Researcher: What surface does this nanobody cover on its target, a glutaredoxin-dependent arsenate reductase from Pseudomonadota?

The target sequence is: MRGADSSPTQRAATRLRCTMPAQIRREPGAHHPACAAPPPGARPISDAHRAPTRFYHNPRCSKSRGALELLRERGIEPALIAYLESPPDAAELRELLGLLGIGARALLRSGEDEYKQLGLDDAALGDEALIAAMAAHPRLIERPLFVHGGRAAIGRPPERVLALL

The starting binder is: QVQLQESGGGLEQPGGSLRLSCATSGVFSRLPRQGWYRQAPGKQRELVATFFLEVITIYADFVEGRFTISRDNAKNTVYLQMNGLRPEDTAVYYCHALELPPGGSPSEDYWGQGTQVTVSS

Folding the sequences together gives this model.
Amino acid sequence: MRGADSSPTQRAATRLRCTMPAQIRREPGAHHPACAAPPPGARPISDAHRAPTRFYHNPRCSKSRGALELLRERGIEPALIAYLESPPDAAELRELLGLLGIGARALLRSGEDEYKQLGLDDAALGDEALIAAMAAHPRLIERPLFVHGGRAAIGRPPERVLALL
Amino acid sequence: QVQLQESGGGLEQPGGSLRLSCATSGVFSRLPRQGWYRQAPGKQRELVATFFLEVITIYADFVEGRFTISRDNAKNTVYLQMNGLRPEDTAVYYCHALELPPGGSPSEDYWGQGTQVTVSS
């Protein structure tokens, strides 16, 4: 019987460095992600991602729908970001976390399959690792998110978005 | 099942260098995490360096640029080049991999048996 607890112990804070990643693929010449400019032909981020009043929406989420309804009842029409189809990149996530005043772990949805699959419960994974995970797997991002007047809120409960008005 | 075998530990002087190797064998698919942890006597196991999401490198703050993680995919081997060794680097170093099997099977952590690194005071 292998019942030994091999759970990671609490670890020192992890710092993510922006380094040129090692190639994993066996085929040379594939474009690889780096801190460089996006690949040629990449679709530009829509104007909604730059809008000063914007809302990261999941229409299948009742709290997302409820928060948006509350904003609309008050005459606010935010730019809508369907973040599951048009995800924020790492830089946008960094900005959002700064506006929210929280660390990346507080923005994670720990109930998603990707959370377990990538071992995100590991406390050694710092903000930059978790940001990279959310950018690559947008289902991990807590919703809804509302940005307005240089501030941000998570609409949980939905009424919290009204604090930005 | 993933099997991990470390080598390259030993005794060094302060400022010296060691290169740890971790050979991965067995039947496996994706390894979204693959790297090195360490545990000094009486201390908690802590991350040293790891590949994350296959391509991102993560280093603990205490590494301070002294260690470099690398891999040779042809040999299924991950390396930790350790330069500028200090007495506080004395620990058992463990290779770690997180395997994500195809078909929705749960991911699984694998650990090597550990290799001792000792840096004299």

Modeller: It covers a largely nonpolar patch of helix and loop. The target's Gln117, Leu118, Ala129, Ala132 and Ala133 are helical, and the loop between them carries Leu120, Asp122, Ala124 and Leu125. All structures and binding outcomes here come from computational prediction rather than measurement. Numbering runs sequentially along each chain, without an antibody scheme.

Researcher: The first step is F51L+L53V+Y59W, all in CDR2. The binder's Leu53 rests against the target's Leu118 and Ala132, while Phe51 and Tyr59 make no lasting contact. What happens?

Modeller: Predicted affinity decreases, and no reliable pose emerges. Valine may be too short to replace Leu53, but the other substitutions could also disturb the loop. The starting binder remains the working design.

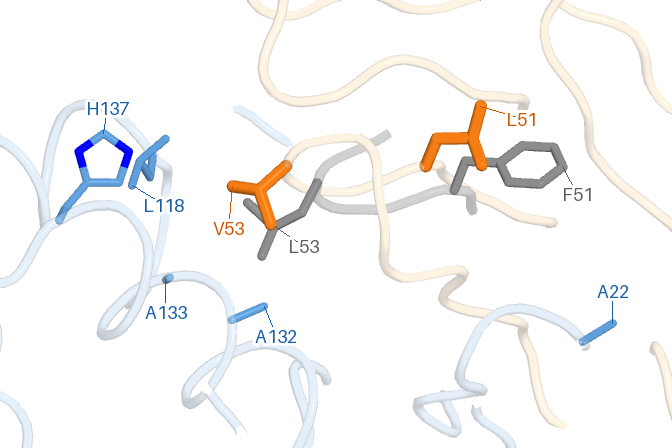
L53V and F51L near target Leu118, Ala132 and Ala133, with old side chains gray, new ones orange and target residues blue. Each close-up shows one of several predicted models, with close polar atoms joined by dashes; the description keeps to bonds found in a majority of the models.

Researcher: What about R33M in CDR1? Arg33 forms a salt bridge with the target's Asp122, hydrogen-bonds to its Gly119 backbone and lies against its Leu125.

Modeller: This is predicted to impair binding, so Arg33 stays. The binder's placement becomes uncertain, plausibly because methionine lacks the charge and hydrogen-bond donors that hold this design to the target loop.

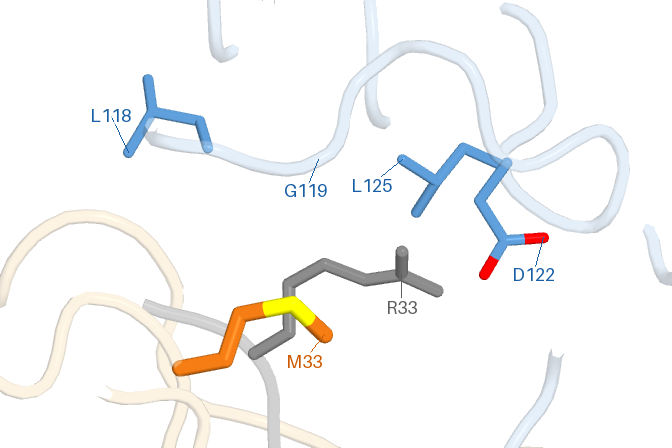
R33M with target Leu118, Gly119, Asp122 and Leu125.

Researcher: Next is I58V+S107A. Ile58 in CDR2 touches the target's Ala129, and Ser107 in CDR3 meets the target's Gln117 and hydrogen-bonds to its Lys116 backbone.

Modeller: Predicted affinity increases, and both substitutions enter the working design. In a different pose, Val58 sits against the target's Ala124 and Leu125, while Ala107 keeps the Gln117 contact without the hydrogen bond. Smaller side chains may let the binder settle more comfortably, though neither can be credited separately.

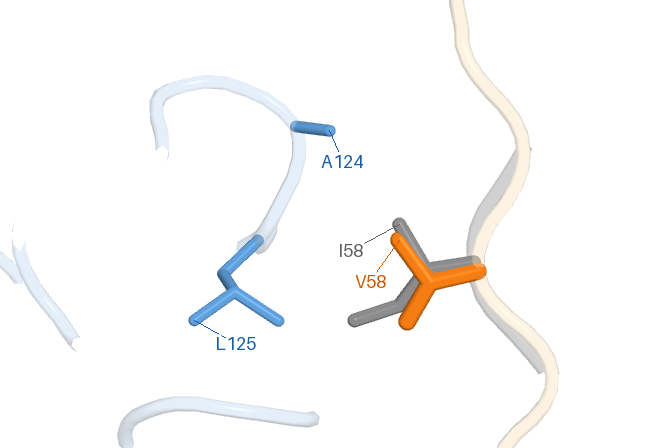
I58V with target Ala124 and Leu125, the old binder laid onto the new pose.

Researcher: And I56V? This CDR2 isoleucine now rests on the target's Ala129.

Modeller: The substitution is predicted to improve binding and is carried forward. Val56 keeps that contact, and the binder's Phe52 gains one with the target's Leu118. Removing a methyl group probably lets CDR2 fit more closely against the helix.

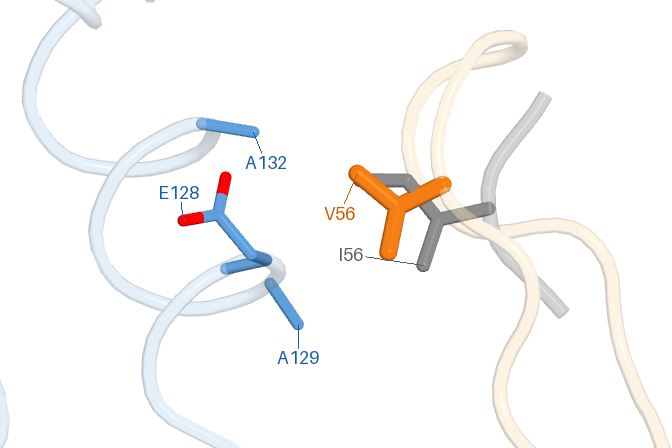
I56V with target Glu128, Ala129 and Ala132.

Researcher: How does R33M fare on this working design? Arg33 now hydrogen-bonds to the target backbone at Leu118 and Gly119, and still pairs with Asp122.

Modeller: Predicted affinity decreases sharply, with no dependable pose. This version of the binder seems to rely on those polar links, so it keeps the arginine.

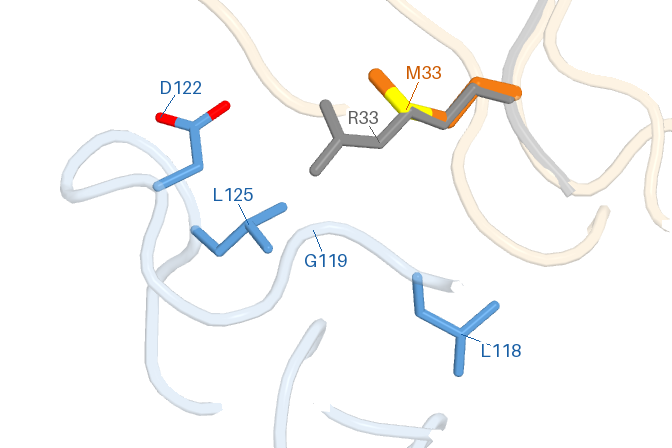
R33M with target Leu118, Gly119, Asp122 and Leu125, the variant laid onto the earlier pose.

Researcher: Consider F52L+L100I+G104D. Phe52 in CDR2 lies among the target's Leu118, Leu120, Leu125, Ala129 and Ala133. In CDR3, Leu100 contacts the target's Gln117, and Gly104 grazes it.

Modeller: The combination is predicted to impair binding severely and is dropped. No convincing complex forms in the model. Leucine may not cover the nonpolar patch as a broad aromatic ring does, although the CDR3 changes could contribute.

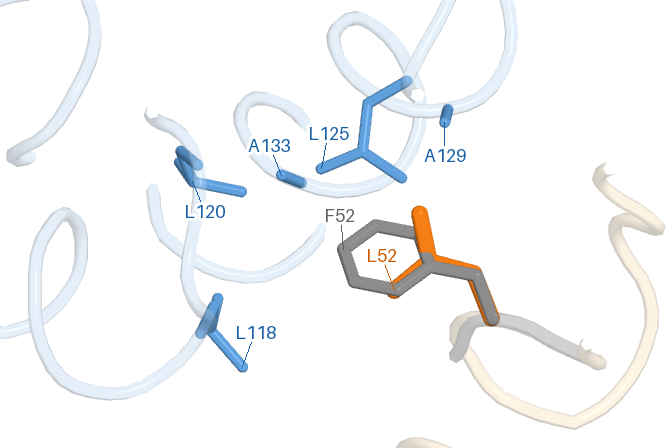
F52L with target Leu118, Leu120, Leu125, Ala129 and Ala133, the variant laid onto the earlier pose.

Researcher: What follows from P32I+V58D+S105G? Pro32 in CDR1 touches the target's Leu118, Val58 meets its Ala124 and Leu125, and Ser105 in CDR3 just brushes its Gln117.

Modeller: There is a large decrease in predicted affinity, and the pose is unresolved. Aspartate is a reasonable suspect, since burying a charge against nonpolar side chains is costly, but it is not isolated here. The working design stands.

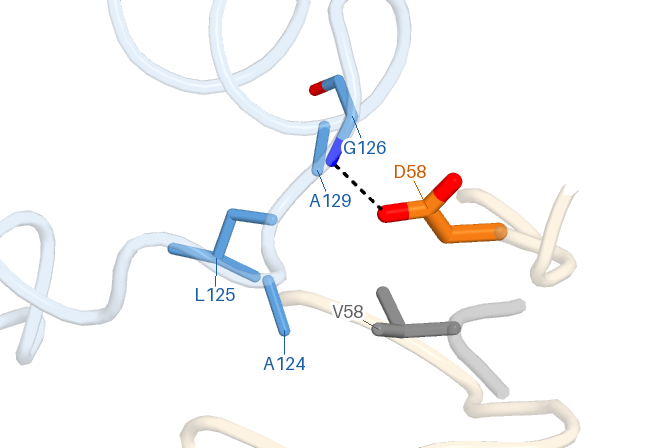
V58D with target Ala124, Leu125, Gly126 and Ala129.

Researcher: Take F52L+L53F, which moves the aromatic ring one position along. Phe52 covers the target's leucine and alanine patch, and Leu53 contacts its Ala132 and Ala133.

Modeller: This is predicted to impair binding greatly, and it is set aside. Without a trustworthy pose I can only infer that the ring is needed at 52, or is too bulky at 53. Both variants containing F52L fare poorly, but each has other changes.

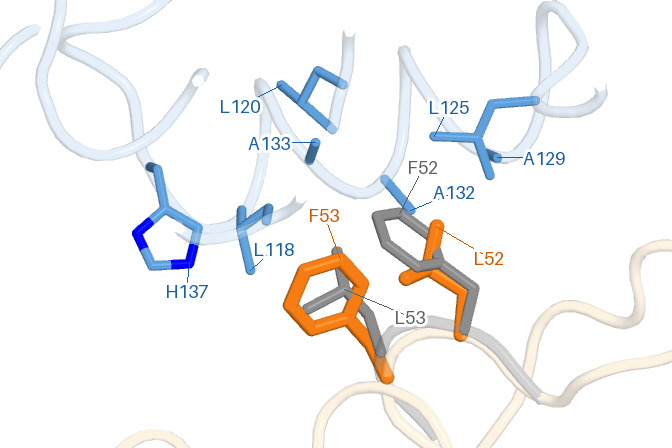
L53F and F52L with target Leu118, Leu120, Leu125, Ala129, Ala132, Ala133 and His137, the variant laid onto the earlier pose.

Researcher: What does L100P do? Leu100 lies against the target's Gln117.

Modeller: Predicted affinity decreases, so leucine is retained. The binder adopts another pose, where Pro100 has no persistent target contact. Proline offers less reach and restricts the backbone, either of which could unsettle CDR3.

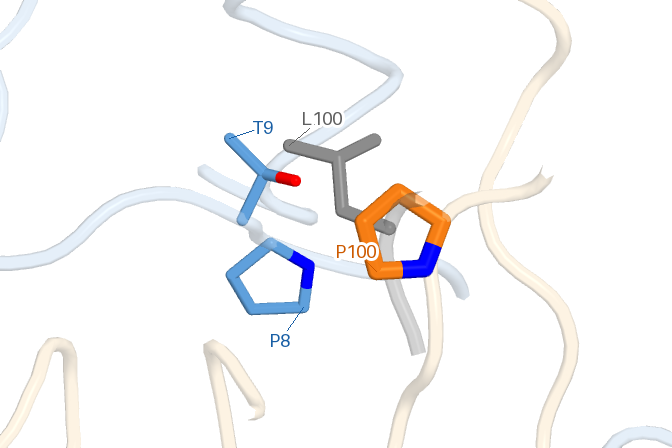
L100P with target Pro8 and Thr9, the old binder laid onto the new pose.

Researcher: The next step is P101L+P106G+D109H. None of these CDR3 residues touches the target consistently.

Modeller: Together they are predicted to improve binding, and they join the working design. The pose shifts and Gly106 skims the target's Gln117, while Leu101 and His109 still make no stable contact. Elsewhere, the binder's Leu100 reaches the target's Leu118, and Gly104 gains a backbone hydrogen bond to its Gln117. Replacing the prolines may free the loop to position those neighbours, though the charge change could matter too.

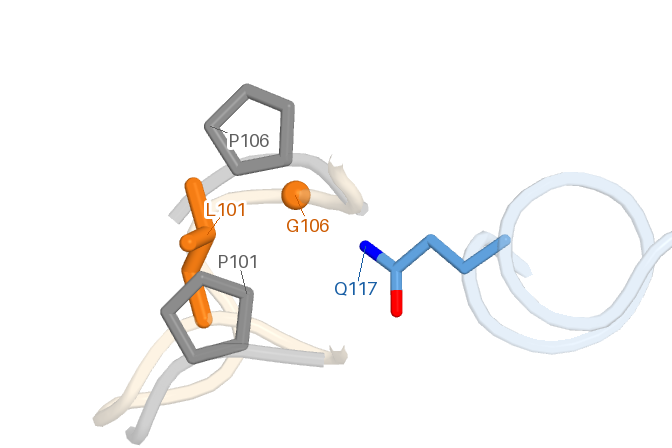
P106G and P101L with target Gln117, the old binder laid onto the new pose.

Researcher: What about P32Y+A107L? Pro32 contacts the target's Leu118, and Ala107 its Gln117.

Modeller: Predicted affinity decreases steeply, and neither is kept. Tyr32 and Leu107 meet the same partners, but the pose moves, and the contacts just gained by Leu100 and Gly104 disappear. The extra bulk may push CDR3 away from the helix.

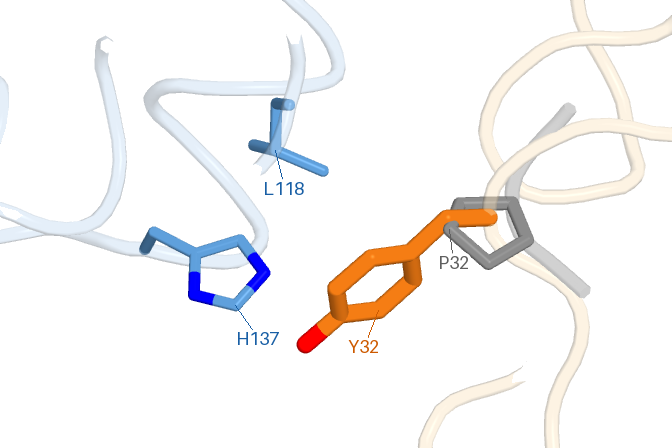
P32Y with target Leu118 and His137.

Researcher: And R30K, at a CDR1 position with no regular target contact?

Modeller: Predicted affinity is essentially unchanged, and Arg30 stays. The pose shifts, but Lys30 likewise finds no steady partner. That fits an exchange of similar charges outside the interface.

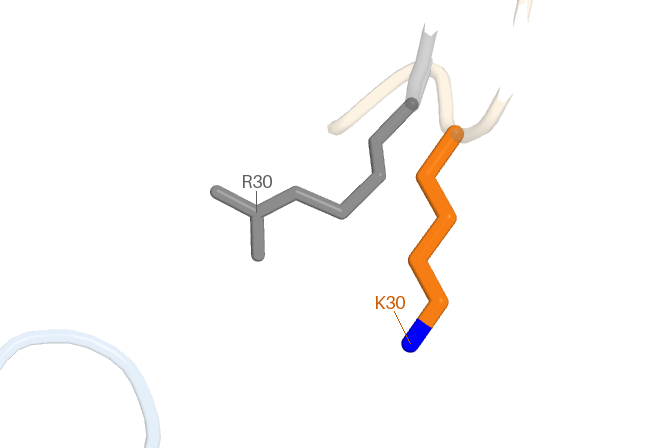
R30K, the old binder laid onto the new pose, with no target residue close enough to be drawn.

Researcher: Now V58M+L100I+G103K. Val58 rests on the target's Ala124 and Leu125, Leu100 on its Leu118, and Gly103 in CDR3 has no stable partner.

Modeller: These are predicted to impair binding substantially, leaving no well-defined pose, so the working design is unchanged. Methionine may be too long for its site, or isoleucine and lysine may reshape CDR3. The effects cannot be separated.

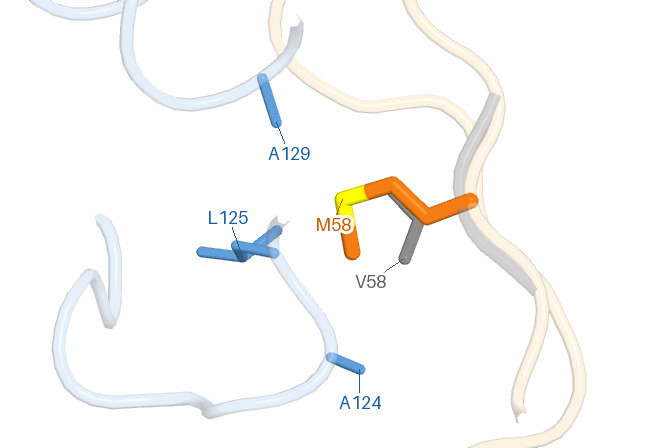
V58M with target Ala124, Leu125 and Ala129, the variant laid onto the earlier pose.

Researcher: How about F28L+P32A+R33M in CDR1? Phe28 has no lasting contact, and Pro32 touches the target's Leu118. Arg33 bonds to the target's Leu118 and Gly119 backbone and pairs with its Asp122.

Modeller: Predicted affinity increases, and this becomes the working design. Leu28 stays out of contact, while Ala32 and Met33 only graze the target's Leu118. As the pose shifts, Arg33's polar links go, as do Gly104's hydrogen bond, Phe52's contact with target Leu120 and Val58's with target Ala124. The contacts do not explain the gain. Since R33M alone lowers predicted affinity in earlier designs, the accompanying CDR1 changes or the remodelled CDR3 may make arginine dispensable.

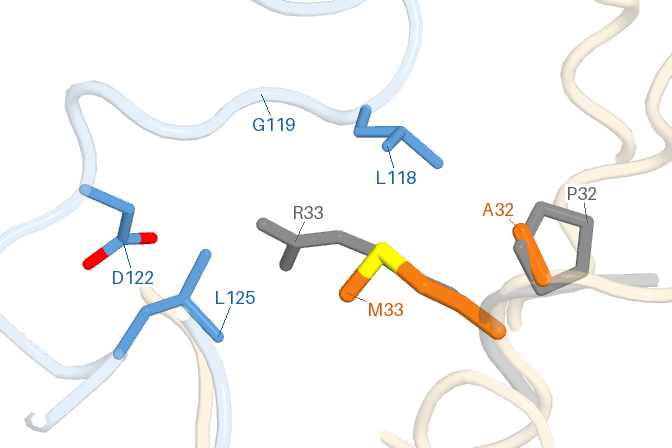
R33M and P32A with target Leu118, Gly119, Asp122 and Leu125.

Researcher: What happens with V58I, restoring the original residue? Val58 now contacts the target's Leu125.

Modeller: It is predicted to impair binding heavily, so valine stays. Ile58 touches both Leu125 and Ala129 on the target, and the pose shifts. The added methyl group may wedge the binder out of its better fit, despite the extra contact.

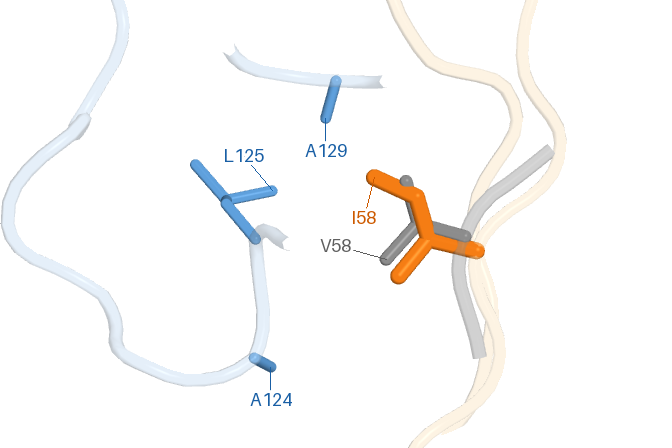
V58I with target Ala124, Leu125 and Ala129.

Researcher: Which design comes out best overall?

Modeller: The one carrying F28L+P32A+R33M+I56V+I58V+P101L+P106G+S107A+D109H. Its predicted affinity is far higher than the starting binder's, and its interface is modelled with confidence.

Its sequence is: QVQLQESGGGLEQPGGSLRLSCATSGVLSRLAMQGWYRQAPGKQRELVATFFLEVVTVYADFVEGRFTISRDNAKNTVYLQMNGLRPEDTAVYYCHALELLPGGSGAEHYWGQGTQVTVSS

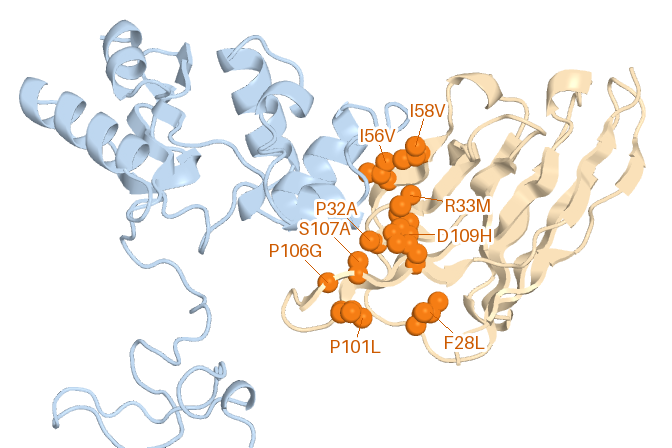
The whole final complex, target pale blue and binder pale orange, with side chains that differ from the start as orange spheres.

Researcher: So what does this target want from a binder?

Modeller: The predictions favor closely fitting nonpolar side chains, mainly from CDR2. The binder's aromatic Phe52 covers target Ala129 and Ala133, and Leu53 covers Ala132 and Ala133. Compact valines suit positions 56, against target Glu128 and Ala129, and 58, against target Leu125. On the flanks, framework Leu47 meets target Ala124, and Leu98 in CDR3 meets target Leu118.

They disfavor isoleucine at 58 and proline at 100. With less certainty, because the changes come in groups, they disfavor charge or length at 58, losing the ring at 52, and added bulk at 32 and 107. The salt bridge to target Asp122 depends on context: the predictions favor dropping Arg33 only alongside other loop changes.